# Side-chain changes in a minibinder against homoserine kinase

The target was homoserine kinase from Priestia.

Target sequence: MLENERFVITVPASSANLGPGFDSIGVALSRYLRLTVERHEEWIFIPETKEVQSIPTGTDNLMYEVAQDVARQFNIDLPSAKVSVWSNIPLARGLGSSASAIVAGIELANVLCDLRLSKREKLRISSLMEGHPDNVSPSIYGGIVVGYHHENETYIAQIPEFDVDIVMAIPEYELKTTDARDVLPSDINYRHAVEAGAIGNMLVAALLNKDLPLVGEFMEKDLYHEPYRMRLVPELSLVRKEAKALGAYGVSLSGAGPSVLCLAPKGKGKAIAEHMYALLPNCEIDVLQIDRKGVFVEAEVTTS

Starting binder sequence: SEREERYRRYKELFKLFFELFEELYEAKARGDEERYRRVKRELREVQRELDELEAEDPNILERHVEDQLDR

In silico complex, binder last:
Amino acid sequence: MLENERFVITVPASSANLGPGFDSIGVALSRYLRLTVERHEEWIFIPETKEVQSIPTGTDNLMYEVAQDVARQFNIDLPSAKVSVWSNIPLARGLGSSASAIVAGIELANVLCDLRLSKREKLRISSLMEGHPDNVSPSIYGGIVVGYHHENETYIAQIPEFDVDIVMAIPEYELKTTDARDVLPSDINYRHAVEAGAIGNMLVAALLNKDLPLVGEFMEKDLYHEPYRMRLVPELSLVRKEAKALGAYGVSLSGAGPSVLCLAPKGKGKAIAEHMYALLPNCEIDVLQIDRKGVFVEAEVTTS
Amino acid sequence: SEREERYRRYKELFKLFFELFEELYEAKARGDEERYRRVKRELREVQRELDELEAEDPNILERHVEDQLDR
């Protein structure tokens, strides 16, 4: 990028797991983190929205730390910049806020240092930082992504496009990922592990076949995390009962929660959302779409 | 046994927790303040007792889940 040029980084939010896709499946959502970046004599971050008001204005923030780490991996000094931060992704609600920030930080270094990273390189770097690919993969690629991540390798497969509405119920309370993982058992019964594998296989097959009623059915059959997390997010069973009565395909936790994702026929999201709004006055209710683009960067030319 | 009595109580409270949660939201939606306050108090007591049982037997939730999956 030219020294006097501005650029804008846009990263979608994400919902992990889609039920049994624990640490593997993610869905990009139509909520966004946007960085407007210009070269500057010092690092400064300027929050523009309530969702990011708490970020430090200096270098003590996740996006800077990620960008600095990436620049160091390539032995390049990270140029300083002024970064205006706009976001409508709520923190600690199961919408992938930290993953979006990590992807944005990688992109920040990528553009400022002219690294020309591929999506595969961004995926690998972000997955190593997060320890799993389910939120970062859809933030990079868009759509629904099935991933596998290990210390030596990361793979993904993208699911073909289909039309749905997503209704998200977002409780006012936060749930830390560590607290949500602390309720999980250290071991599972072998027979249950075999069943969980079959459930995961069926979910992926249903997604590939665009069999949305079947996707909805298997979203609700998770054996890995949902049975242990139900009491942490009591809204899940209530939302599932009510949304399915209104024609939703299926309902699952968004990531570790506390947000609850409803997958619904295209065009039915609004009616389901209106019902949920009346039922759950302490939740934000929103109709979202699957983001198809993933992270992207737009150059802006300064005037005069 | 004492452990089996605690487990039986845990299962009862686990079911009651979700029943009370539904009742709490129904009362809130209807503007029934007296019912809302009463149910909220009951829900807090159930939550406290579940937390105590989980602290006393760290495997009690896992046992409950496995029993549900084996049915």

Every structure and binding effect described here is a computational prediction rather than a measurement.

## 1. L61→F and E62→D

Owing to L61→F and E62→D in binder helix 3, the complex was predicted to weaken. F61 rested against target Y228, as the leucine had. E62 had lain against target P185, whereas D62 only grazed V183, P185 and Y228. The shorter side chain may have lacked the reach for this patch, although its effect was not isolated. The starting design remained the baseline.

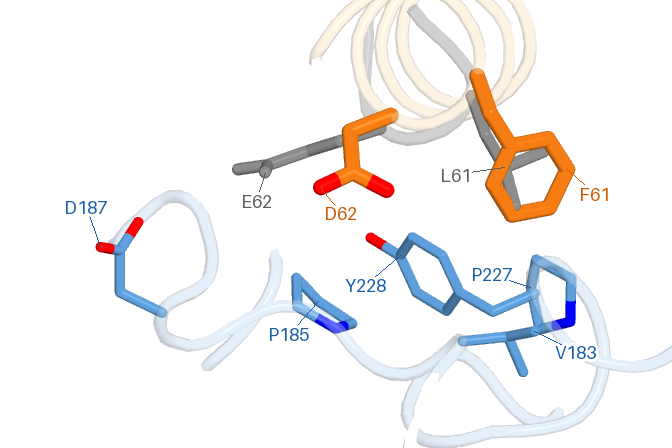
E62→D and L61→F are shown with target V183, P185 and Y228, with old side chains in gray, new ones in orange and target residues in blue. Dashes in these pictures mark polar contacts in a single prediction; some don't hold up in repeat predictions, and the text doesn't count them.

## 2. F18→Y and E54→D

Predicted binding after F18→Y in helix 1 and E54→D in helix 2 was weaker. F18 had packed against target M230, R231 and P234. Y18 hydrogen-bonded to the backbone of M230 and R231 and contacted M230 and S237, but no longer P234. D54 kept the salt bridge to target R231. The new hydrogen bonds perhaps failed to repay the altered packing and the cost of removing a hydroxyl from water. Neither change was kept.

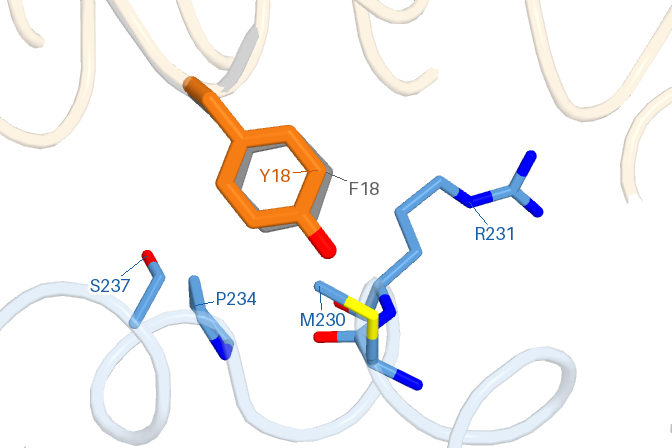
F18→Y is shown with target M230, R231, P234 and S237.

## 3. F17→R and V65→F

When the binder took on F17→R in helix 1 and V65→F in helix 3, the result was a large predicted loss of binding. F17 had covered target R231 and P234, and V65 had sat against target P227 and Y228. The variant could not be placed reliably, so its contacts were unknown. Charge repulsion near R231 and crowding near P227 were both plausible causes. The baseline stood.

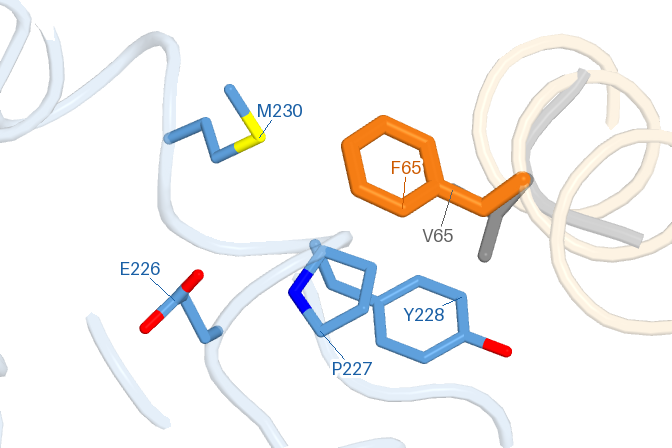
V65→F is overlaid on the earlier design's pose, beside target E226, P227, Y228 and M230.

## 4. F21→R and E62→A

In short, the prediction for F21→R in helix 1 with E62→A was much worse. F21 had packed against target P234 and E235; R21 still met P234 and formed a salt bridge with E235. A62 largely gave up the contact with target P185, and binder F18 lost its packing against target R231. The added charge pair apparently could not make up for the lost packing, and both changes were discarded.

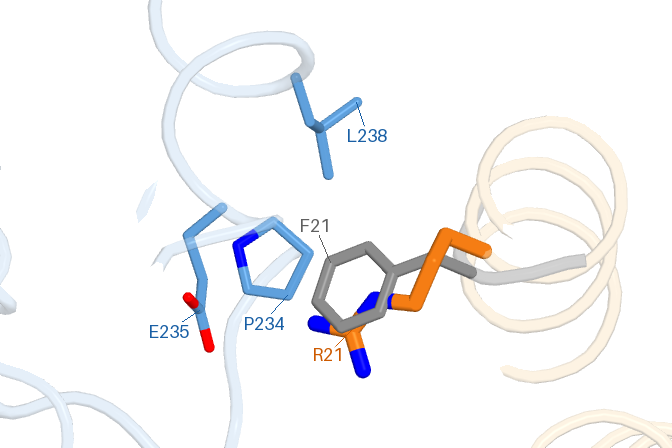
F21→R is shown with target P234, E235 and L238.

## 5. F17→M and V65→S

Bearing F17→M and V65→S, the binder was predicted to bind far less strongly. The changes removed the ring that had lain on target R231 and P234 and the nonpolar branch against target P227 and Y228. No dependable binding arrangement emerged. A flexible methionine and a small, polar serine may have covered these surfaces poorly, but either could have been responsible. Neither was retained.

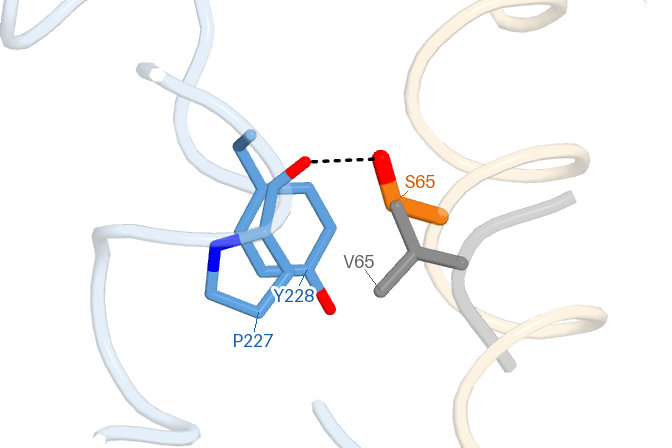
V65→S is shown with target P227 and Y228.

## 6. E22→Q and V65→L

Owing to E22→Q in helix 1 and V65→L, the modelled complex weakened. Neutral Q22 lost the salt bridge to target K241 and only brushed that residue and L238. L65 still met target P227 and Y228, but neighboring contacts shifted: binder E62 left P185 to hydrogen-bond with target H192 and Y228, while binder L69 and D70 lost H192. The missing charge, the rearrangement along helix 3 or both may have been responsible. The baseline was unchanged.

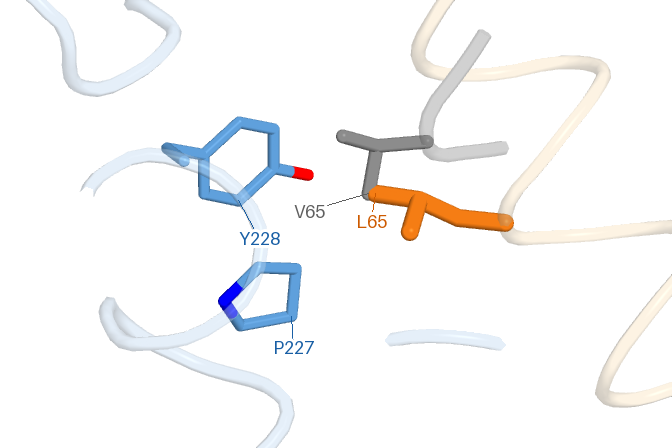
V65→L is shown with target P227 and Y228.

## 7. F14→Y and E62→Q

Predicted binding after F14→Y in helix 1 and E62→Q was stronger. Y14 lay against target R231, as F14 had. Q62 kept the contact with target P185, added packing against Y228 and hydrogen-bonded to the backbone of D187. Glutamine matches glutamate in length but is neutral and can donate hydrogen bonds, which may have suited this loop. The contacts pointed to Q62, although it was not tested alone. Both changes entered the baseline.

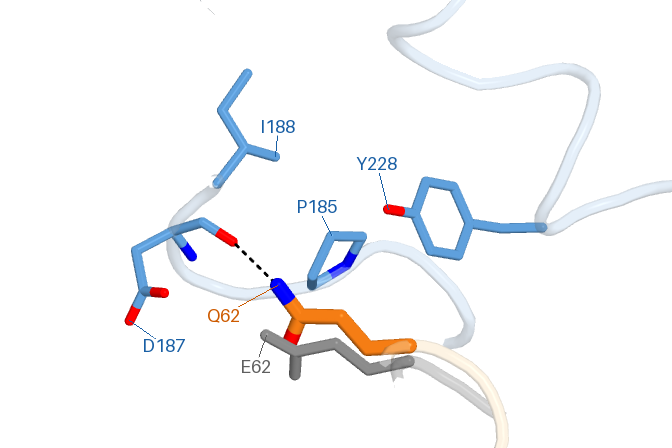
E62→Q is shown with target P185, D187, I188 and Y228.

## 8. Y14→D and F17→D

When the binder took on Y14→D and F17→D, the result was a steep fall in predicted binding. Both rings had rested on target R231, and F17 also on P234, but neither aspartate held a lasting contact. Binder F18 also lost target M230, R231 and P234, although binder F21 gained L238. Negative charge near the arginine seemed a poor substitute for broad aromatic packing. The changes were dropped.

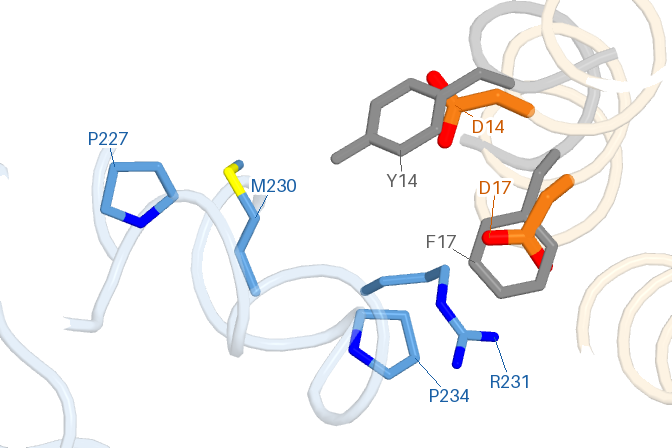
Y14→D and F17→D are shown with target P227, M230, R231 and P234.

## 9. F17→A and E54→Q

In a word, the prediction for F17→A with E54→Q was worse. A17 no longer reached target R231 or P234, and Q54 replaced the salt bridge to R231 with a hydrogen bond. Binder F18 also came away from R231 and P234, while binder Y25 picked up target L279. The ring at position 17 may have helped seat its neighbor, though the lost charge could also have mattered. The baseline was retained.

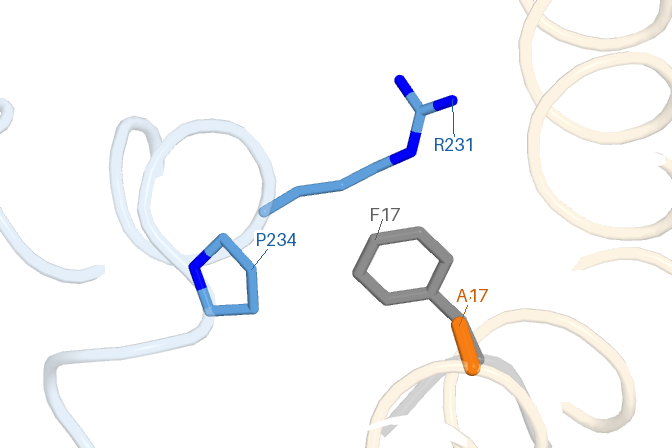
F17→A is shown with target R231 and P234.

## 10. K28→E and L61→F

Bearing K28→E in helix 1 and L61→F, the binder was expected to bind much less strongly. E28 kept the contact with target P281 and added a hydrogen bond to N282. F61 stayed on target Y228, but binder Q62 lost its packing there, and binder E22 came close to the like-charged target E242. Repulsion may have contributed, as may a poor fit of F61, which also featured in the predicted loss of step 1. Neither change was adopted.

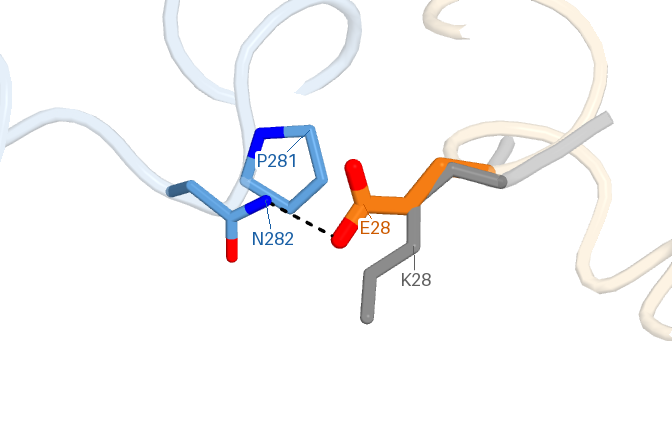
K28→E is shown with target P281 and N282.

## 11. F17→Y and V65→I

Owing to F17→Y and V65→I, the complex was computed to weaken. Y17 preserved the packing against target R231 and P234 and added a hydrogen bond to the R231 backbone. I65 met target P227 and Y228, as valine had. The contacts did not explain the decline, and both changes were set aside.

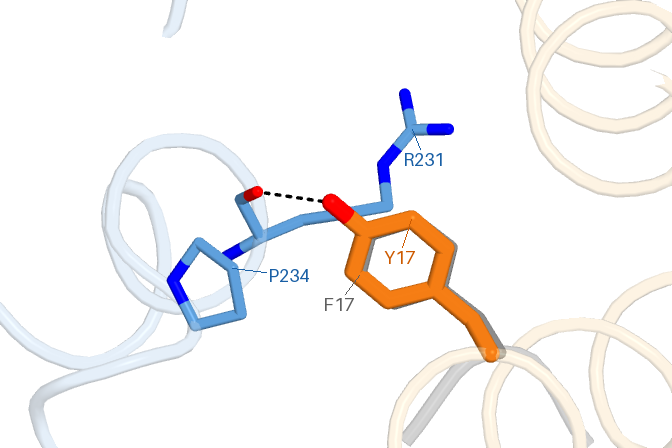
F17→Y is shown with target R231 and P234.

## 12. Y25→A and Q47→N

Predicted binding after Y25→A in helix 1 and Q47→N in helix 2 was stronger. Y25 had spanned target L238, L280 and P281, whereas A25 sat against L279. Around it, binder F21 gained target L238, binder L24 reached P281, and binder K28 hydrogen-bonded to the L280 backbone. Removing the bulky ring may have let helix 1 settle closer. N47 also hydrogen-bonded to target R231, which Q47 had only skimmed, so neither change could take sole credit. Both joined the baseline.

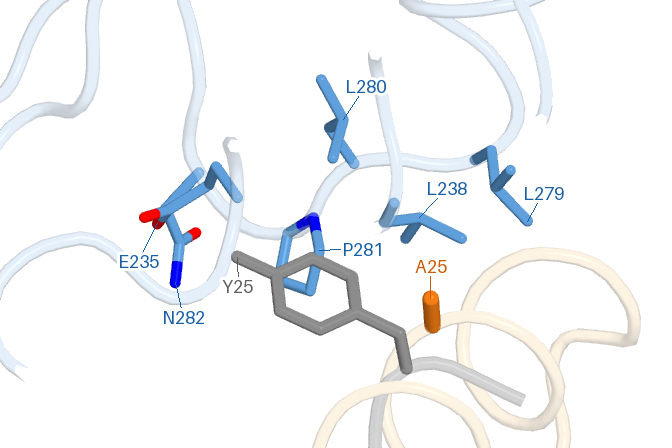
Y25→A is shown with target L238, L279, L280 and P281.

## 13. A29→R and D51→N

When the binder took on A29→R in helix 1 and D51→N in helix 2, the result was essentially no change in predicted binding. A29 had scarcely reached target A278 and L279, while the longer R29 lay against L279. N51 exchanged the salt bridge to target R231 for a hydrogen bond, and binder L24 lost target P281. Gains and losses may have cancelled, or each may have been small. The baseline stayed as it was.

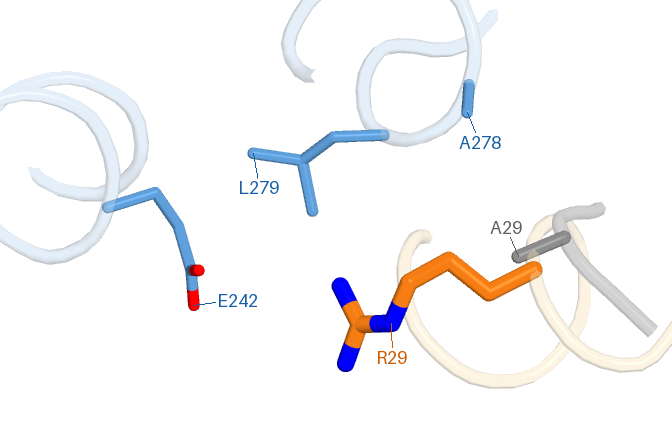
A29→R is shown with target E242, A278 and L279.

## 14. F21→T and E22→R

Put briefly, the prediction for F21→T with E22→R was far worse. F21 had covered target P234, E235 and L238, but T21 reached only P234. R22 set a positive charge against target K241, where glutamate had formed a salt bridge. Binder F18 lost target R231 and P234, and binder L24 lost P281. Reduced packing and charge repulsion probably both contributed, and neither change was kept.

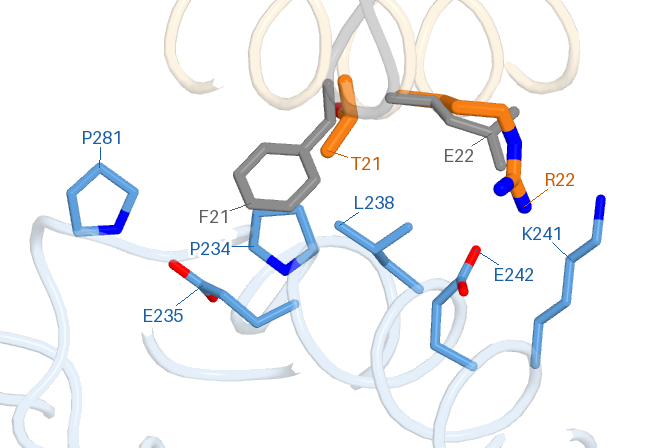
F21→T and E22→R are shown with target P234, E235, L238 and K241.

## 15. Y14→F and F21→M

Bearing Y14→F and F21→M, the binder was predicted to bind far less strongly. F14 maintained the contact with target R231, while M21 kept P234 but lost E235 and L238. Farther along the helix, binder L24 lost target P281, and binder K28 lost its packing and backbone hydrogen bond with target L280. The contacts implicated the missing ring at position 21, although a role for the Y14 hydroxyl could not be excluded. The baseline was kept.

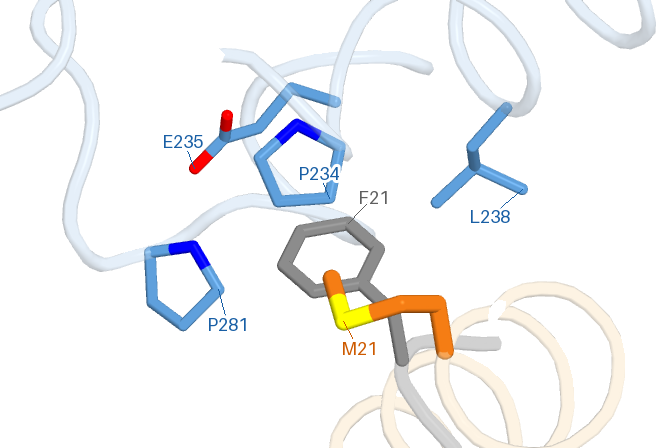
F21→M is shown with target P234, E235, L238 and P281.

## Final design and target preferences

The best design came from step 12 and carried F14→Y, Y25→A, Q47→N and E62→Q. Its predicted binding was far better than that of the starting design, and its interface was modelled with confidence.

Final binder sequence: SEREERYRRYKELYKLFFELFEELAEAKARGDEERYRRVKRELREVNRELDELEAEDPNILQRHVEDQLDR

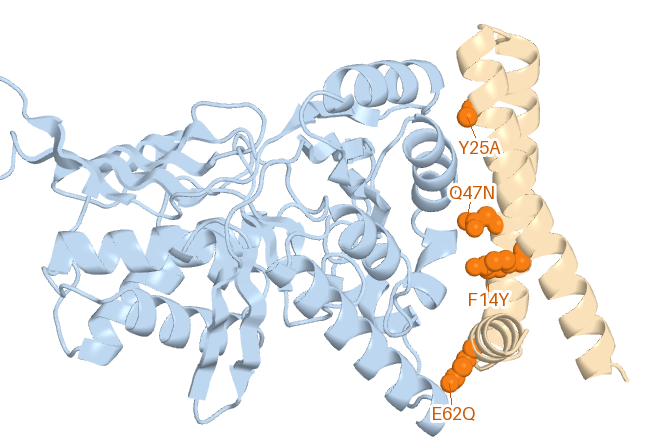
The final complex is shown with the target in pale blue, the binder in pale orange and side chains that differ from the start as orange spheres.

On helix 1, the predictions favored an aromatic face, with binder Y14, F17, F18 and F21 covering target M230, R231, P234, E235 and L238. Every variant that replaced one of those phenylalanines fared worse, although each carried another change too. The favored helix also had an acid at position 22 facing target K241, a small residue at 25 against target L279, and L24 and K28 beside the target's L280–P281 loop.

On helix 2, the preferred arrangement surrounded target R231 with a hydrogen bond from binder N47, packing from L50 and salt bridges from D51 and E54. A neutral amide at 51 was tolerated alongside A29→R. On helix 3, the predictions favored aliphatic L61 and V65 at the target's P227–Y228 patch, and glutamine at 62 reaching the backbone of target D187. Binder E66, L69 and D70 met target H192 but were never varied.

The predictions argued against charged or small residues in the aromatic face, a positive charge opposite target K241, an acid at binder position 28, and extra bulk at 61 or 65. They generally favored preserving close packing over gaining a hydrogen bond or salt bridge at its expense.